# Designing a minibinder against an actinomycete SCP2 domain protein

The target is an SCP2 domain-containing protein from Actinomycetes, and the sequence used here may be a single domain of it.

Target sequence: MASLEQCRAAAEQLAARLRGDPATDKEPPDPDLIAAARVDRTLSCRLTDLGGFLSARLRDGALENITARAGEPPNPRADIRLAMTGDDLLRLADGSLALAAAMASGRVRVNASFKDLLRLRTLL

The site spans two stretches of the target. One, from E27 to A36, is rich in acidic residues and proline. The other, from L99 to R121, mixes hydrophobic side chains such as M103, F114, L117 and L118 with the basic K115, R119 and R121.

The binder has 67 residues and meets this site with two helices.

Starting sequence: MTVEEILEDGEEFLEFAGDLLGKLVRRHKEEPTERTRRNVANMIVDIGVVIRVFKRRLAEQIAKENN

Predicted complex (target, then binder):
Amino acid sequence: MASLEQCRAAAEQLAARLRGDPATDKEPPDPDLIAAARVDRTLSCRLTDLGGFLSARLRDGALENITARAGEPPNPRADIRLAMTGDDLLRLADGSLALAAAMASGRVRVNASFKDLLRLRTLL
Amino acid sequence: MTVEEILEDGEEFLEFAGDLLGKLVRRHKEEPTERTRRNVANMIVDIGVVIRVFKRRLAEQIAKENN
């Protein structure tokens, strides 16, 4: 069973990969992909089996200010709202769950515009 | 969300996605490298994932509005 702190740490691991840690990609990013990802969005992720949620901000292709709290996400609602189990978040972070398949099947629920879904896919 | 709202969101997405893919294709034609080829291939895959989500949400909402 995942804990809320394990989920927060998993989100930090995902955030580090989004920042483009230089270990895996030394080429400059494509400017059209950079431009497509330049949004400023609040995010929340309900952890459906844990009674808690994560909050963060997506800005300039980076995931910032990750916090974990018990209870339900507060008002006003985040721009991008996700829902998944804590275990599935851990699987996303360690790479054993493919985000694309999980989104397509509805296993990971994402409430966002379809444009924002594409932006998220290009970052992850 | 209504069926009409889902279709409007989908239309805006298709315009955005088509423009972005077109830019990546032009970039590959200008610089035919492995990186620019991967950018095109990956974008095609990513657009496909979002289209599957669009299809599912549309079908679900049509079913709700018919009941």

Nothing here has been tested in the lab: the structures and all effects on binding come from a model. Each round alters the parent sequence, meaning the best design up to that point, and changes always refer to binder residues.

## 1. What does E31D do in the loop?

Binder E31 lies between the helices and has no lasting contact with the target. The change is predicted to be neutral, so the parent sequence stays. Aspartate makes no steady contact either, which probably explains the tie, although binder M43 picks up target T122.

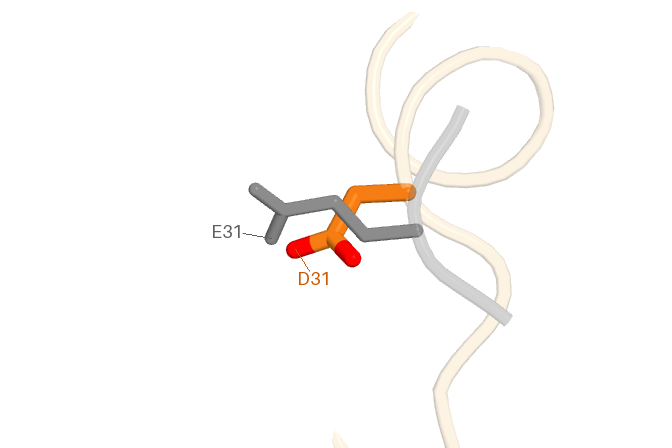
E31D, with the old side chain gray and the new one orange; target residues, blue in other close-ups, are too distant to be drawn. The close-ups each come from a single predicted structure, whose polar contacts are dashed; the text counts only contacts that most of the models share.

## 2. How does R56L fare on helix 2?

Binder R56 only grazes target M103 and A104. With leucine the design ranks about level, and the change is dropped. L56 finds no steady partner, suggesting that a hydrophobic side chain has little to reach from here.

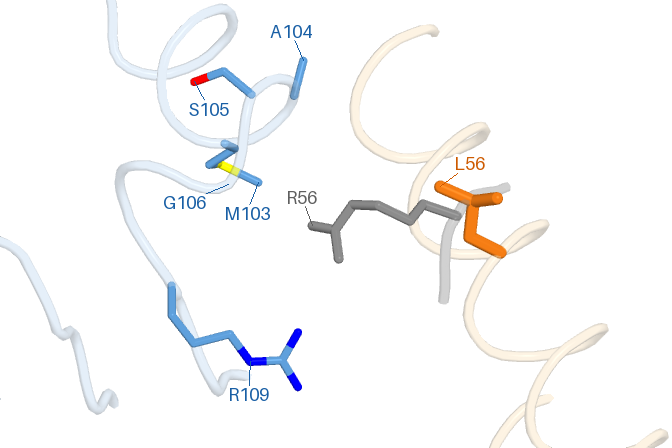
R56L beside target M103, A104, S105, G106 and R109.

## 3. What about R56H?

Histidine now replaces the same arginine, at the edge of target M103 and A104. Predicted binding is essentially unchanged, and R56 stays. The ring holds no lasting contact, so the arginine's light touch appears dispensable.

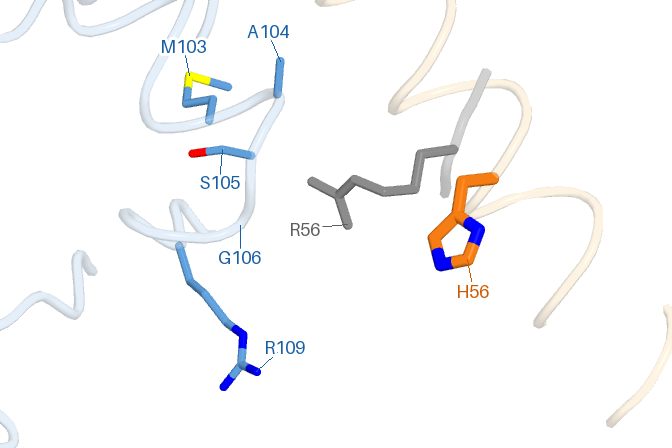
R56H near target M103 to G106 and R109.

## 4. What follows from R27N?

Binder R27, on helix 1, forms a salt bridge with target D32. The variant is expected to bind about as well as the parent sequence and is not kept. N27 hydrogen-bonds to the same aspartate, which may compensate for the lost charge pair.

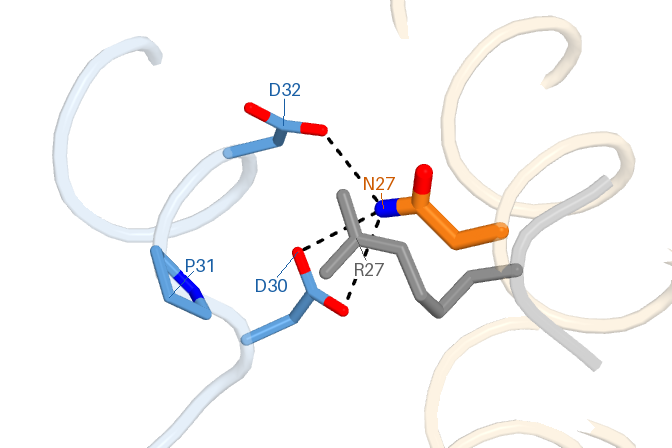
R27N with target D30, P31 and D32.

## 5. How do F16M/R27M/R38E/D46N act together?

On helix 1, binder F16 lies against target A36, K115, L118 and R119, and R27 pairs with target D32. On helix 2, R38 brushes target E27 and D46 pairs with target R121. The combination ranks lower and is discarded.

Both salt bridges disappear, though N46 still hydrogen-bonds to target R121. M27 and E38 have no steady partners, M16 loses target A36, and binder M43 leaves target L118. These losses may add up, but no single change can be blamed.

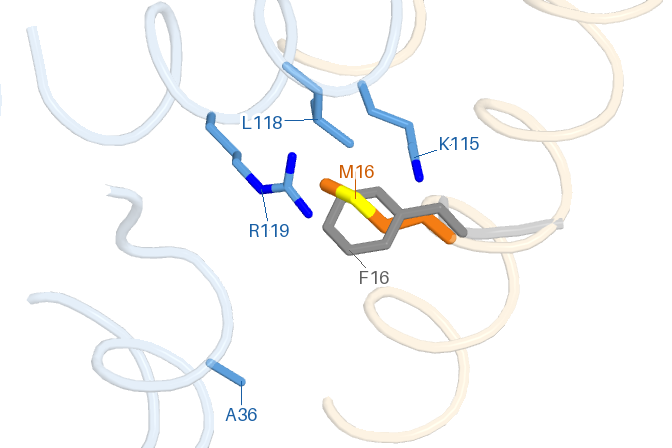
F16M among target A36, K115, L118 and R119.

## 6. Does the longer acid in D46E matter?

Binder D46 rests against target R121 in a salt bridge. Lengthening it is predicted to be neutral, and aspartate remains. E46 keeps the bridge and reaches target T122, while binder R57 loses its hydrogen bond to the backbone of target V110. The two acids seem to do much the same job.

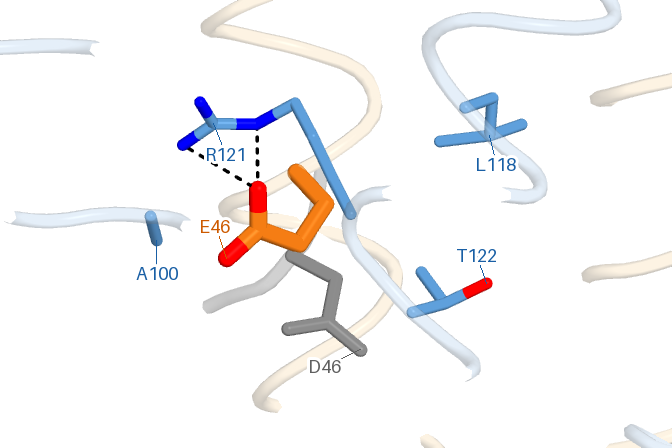
D46E with target A100, L118, R121 and T122.

## 7. What happens with F16H?

A smaller, more polar ring replaces binder F16, which touches target A36, K115, L118 and R119. By the model, this design is about as likely to bind, and the parent sequence stands. H16 retains only target K115, while binder N39 gains target L33. The contacts do not readily explain why the loss costs so little.

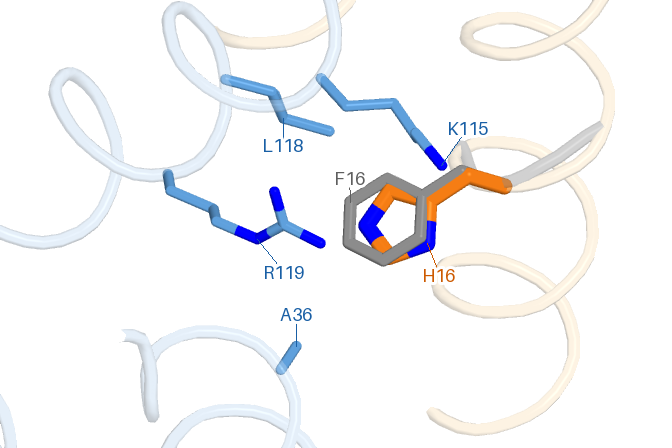
F16H facing target A36, K115, L118 and R119.

## 8. What is the effect of V53A?

Binder V53, on helix 2, sits against target L117. Trimming it to alanine leaves the ranking about where it was, so valine stays. A53 loses L117 and only skims target F114, suggesting that the valine's contact contributes little in this design.

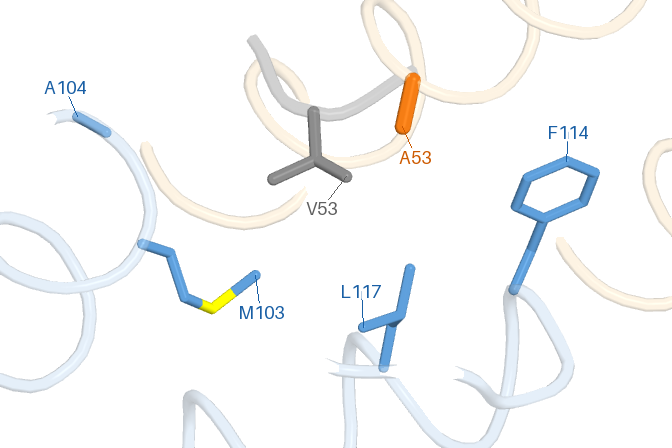
V53A near target M103, A104, F114 and L117.

## 9. What does a ring do in G10F?

Binder G10, on helix 1, scarcely reaches target F114. The variant is predicted to bind better and becomes the parent sequence.

F10 settles against target F114, joining binder I6, F13, V50 and F54 around that ring. It probably fills a gap and buries more hydrophobic surface. Replacing a flexible glycine may also steady the helix.

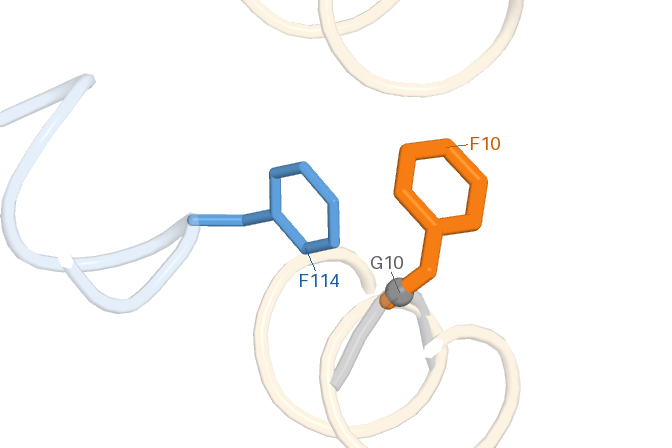
G10F next to target F114.

## 10. How does R56N compare?

In this parent sequence, binder R56 hydrogen-bonds to the backbone of target A104 and touches target S105. Asparagine makes no clear difference to predicted binding and is not adopted. It keeps only a faint contact with A104, while binder E60 gains a salt bridge to target R109, possibly offsetting the loss.

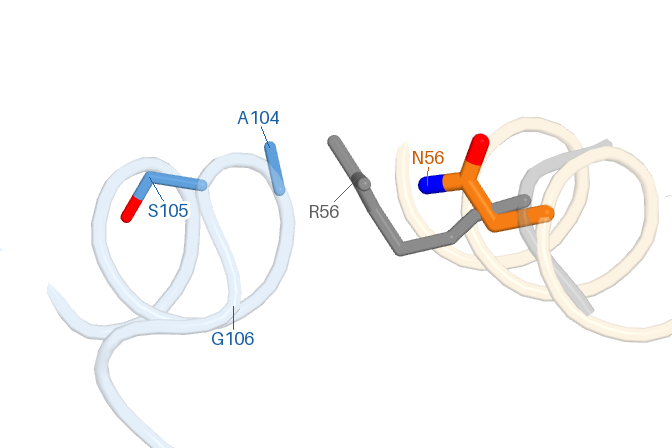
R56N beside target A104, S105 and G106.

## 11. What comes of T33S/I51T/R52L/V53I?

Binder T33 in the loop and I51 on helix 2 have no steady target partners. R52 touches target A104, and V53 touches target L117. The result is expected to be a stronger binder, and all four changes are carried forward.

I53 keeps L117 and adds target M103, L52 stays on A104, and binder S33 and T51 remain off the interface. Fuller hydrophobic packing is a plausible reason, but no change is tested alone.

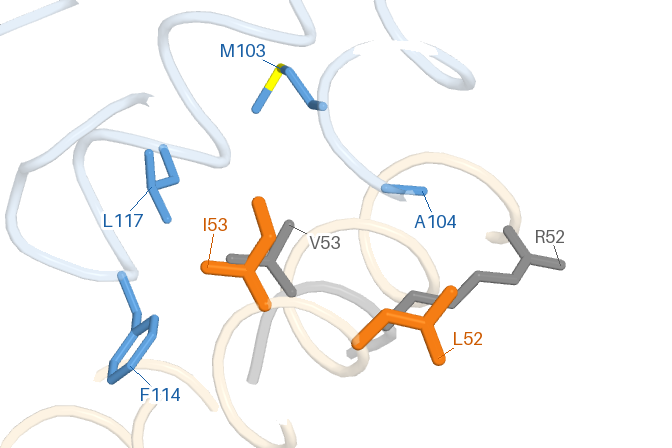
V53I and R52L with target M103, A104, F114 and L117.

## 12. How does the site respond to F16E?

An acid replaces binder F16, whose ring contacts target A36, K115, L118 and R119. The design ranks far lower, and F16 is retained.

E16 forms a salt bridge with target R119, and binder E12 forms one with target K115, but position 16 loses A36 and L118. Since histidine lost those contacts harmlessly in an earlier parent sequence, the charge is the likelier problem. Salt bridges may not repay the cost of stripping water from a carboxylate.

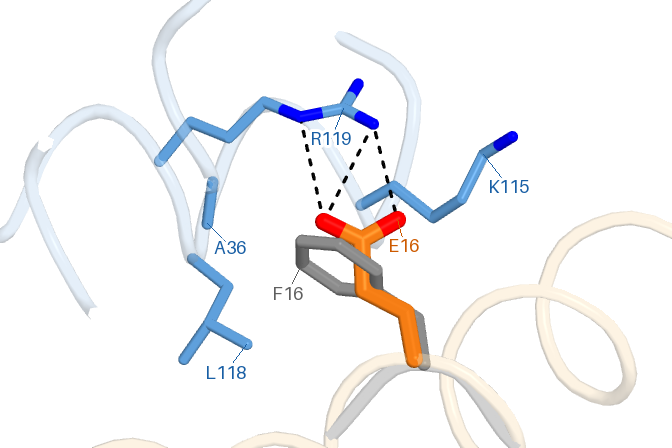
F16E among target A36, K115, L118 and R119.

## 13. What does L20A do to helix 1's contacts?

Binder L20 leans on target D32 and A36. With alanine the design is predicted to bind worse, so leucine stays. A20 makes no steady contact, and binder F16 also loses target A36. New polar links from binder R35 and N39 to target D30 apparently cannot replace that packing.

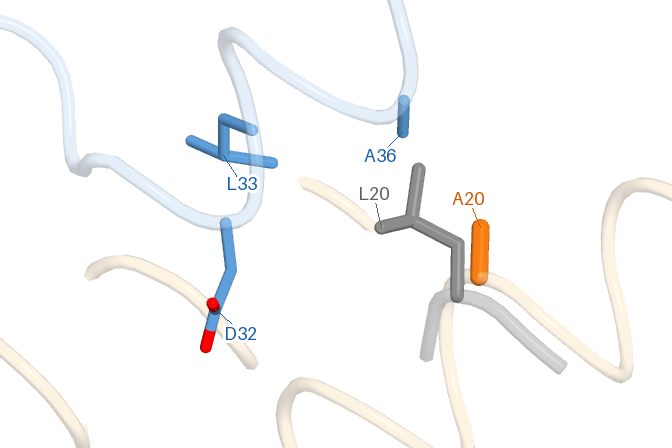
L20A opposite target D32, L33 and A36.

## 14. Where does F13M/R27Q/V50L/L52I rank?

Binder F13 contacts target F114, K115 and L118, while V50 contacts target F114, L117 and L118. Binder R27 bridges to target D30 and D32, and L52 touches target A104. By the model, the variant is much less likely to bind, and it is set aside.

M13 and I52 keep their partners, but Q27 offers only a hydrogen bond to target D32. Binder L50 and I6 both lose target F114. Disturbed packing around that ring may contribute, though the four effects cannot be separated.

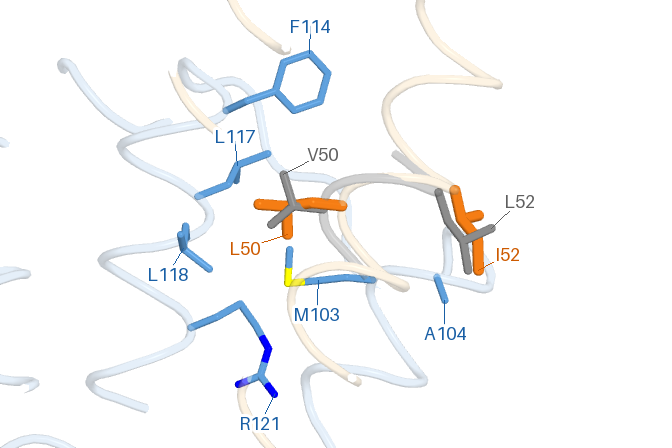
V50L and L52I with target M103, A104, F114, L117, L118 and R121.

## 15. What happens when D46M removes a charge?

Methionine cannot form the salt bridge that binder D46 makes with target R121. The change is predicted to be beneficial and enters the parent sequence.

M46 reaches target L99, A100, M103 and L118, and nearby binder V49 gains target A104. A long, flexible, nonpolar side chain seems to suit this hydrophobic patch, gaining more from burial than either acid gained from pairing with R121.

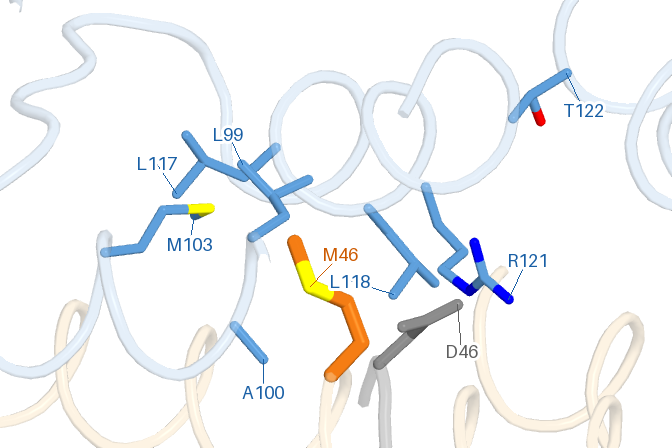
D46M with target L99, A100, M103, L117, L118, R121 and T122.

## 16. Does D9E make a difference?

Binder D9, on helix 1, touches target S113 and F114 and hydrogen-bonds to the F114 backbone. The two designs rank about equally, and D9 stays. Glutamate reproduces these contacts, so either length appears to serve.

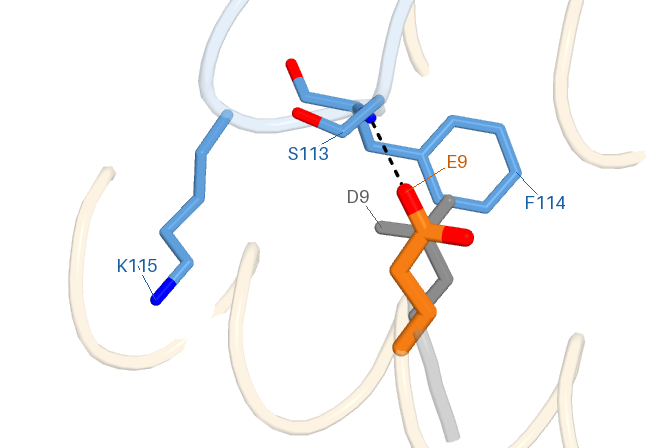
D9E beside target S113, F114 and K115.

## 17. How does M46Q fare?

Glutamine is similar in length to binder M46, which lies against target L99, A100, M103 and L118. The variant is expected to be a much weaker binder and is rejected.

Q46 leaves that patch for target R121 and T122, and binder V49 and L52 both lose target A104. Length alone seems insufficient, probably because a polar amide is poorly suited to these nonpolar surroundings.

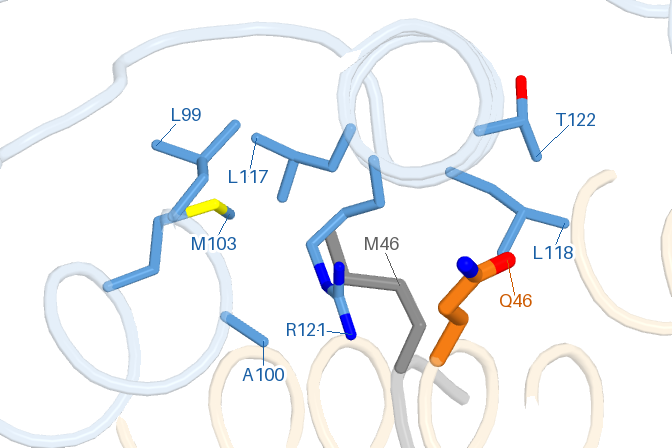
M46Q near target L99, A100, M103, L118, R121 and T122.

## 18. What results from M43V?

Binder M43, on helix 2, contacts target L118. Valine is predicted to be deleterious, so methionine remains. V43 only brushes target L33, and binder M46 loses target L99. The short, branched side chain probably cannot span the gap to L118, and valine is also less favorable in helices.

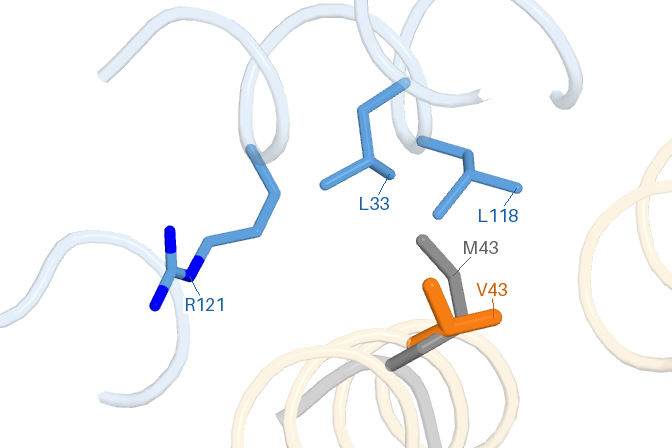
M43V with target L33, L118 and R121.

## 19. What do I6P/E12V/F16K/N39G do together?

Binder I6 touches target F114, E12 pairs with target K115, and F16 lies against target A36, K115, L118 and R119. On helix 2, N39 hydrogen-bonds to target D30. This design ranks far lower and is not kept.

The model cannot place it reliably on the target, so its contacts are unknown. Proline and glycine tend to destabilize helices, and K16 could repel target K115 and R119, but these are only possible causes.

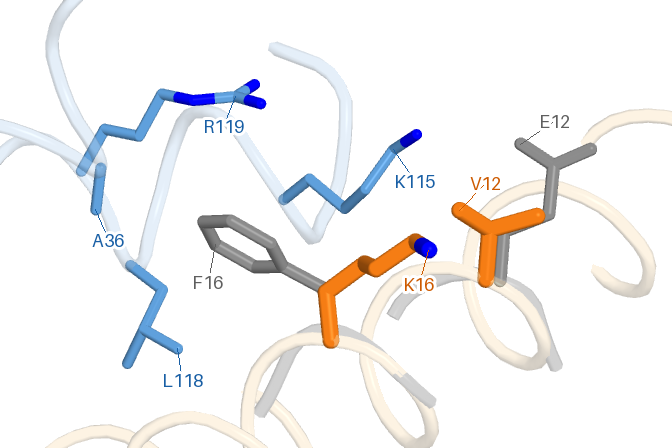
F16K and E12V, laid onto the parent sequence's pose, with target A36, K115, L118 and R119.

## What the target wants from a binder

The best design comes from round 15 and carries G10F/T33S/D46M/I51T/R52L/V53I. It is predicted to bind far better than the starting design, with a confidently modelled interface.

Final sequence: MTVEEILEDFEEFLEFAGDLLGKLVRRHKEEPSERTRRNVANMIVMIGVVTLIFKRRLAEQIAKENN

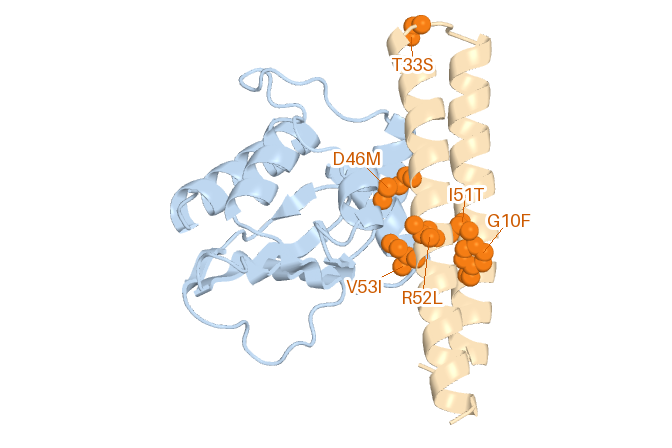
The final complex, with the target pale blue, the binder pale orange and side chains that differ from the start as orange spheres.

The predictions favor a hydrophobic face across both helices. Binder I6, F10, F13, V50 and F54 surround target F114, with an aromatic ring preferred to glycine at position 10. Binder F13, F16, M43, I47 and V50 cover target L118. Position 46 does best with a long nonpolar side chain reaching target L99, A100 and M103. Binder V49, L52 and I53 extend this surface over target M103 and A104, although L52 and I53 are supported only as part of a group.

Polar contacts around this face appear more forgiving. The model accepts either acid at binder position 9, asparagine at 27, and several replacements at 56.

The predictions argue against shortening binder L20 or M43, placing an acid at position 16, or returning position 46 to a polar residue. Even beside the target's arginines, they favor nonpolar packing at binder positions 16 and 46 over a salt bridge.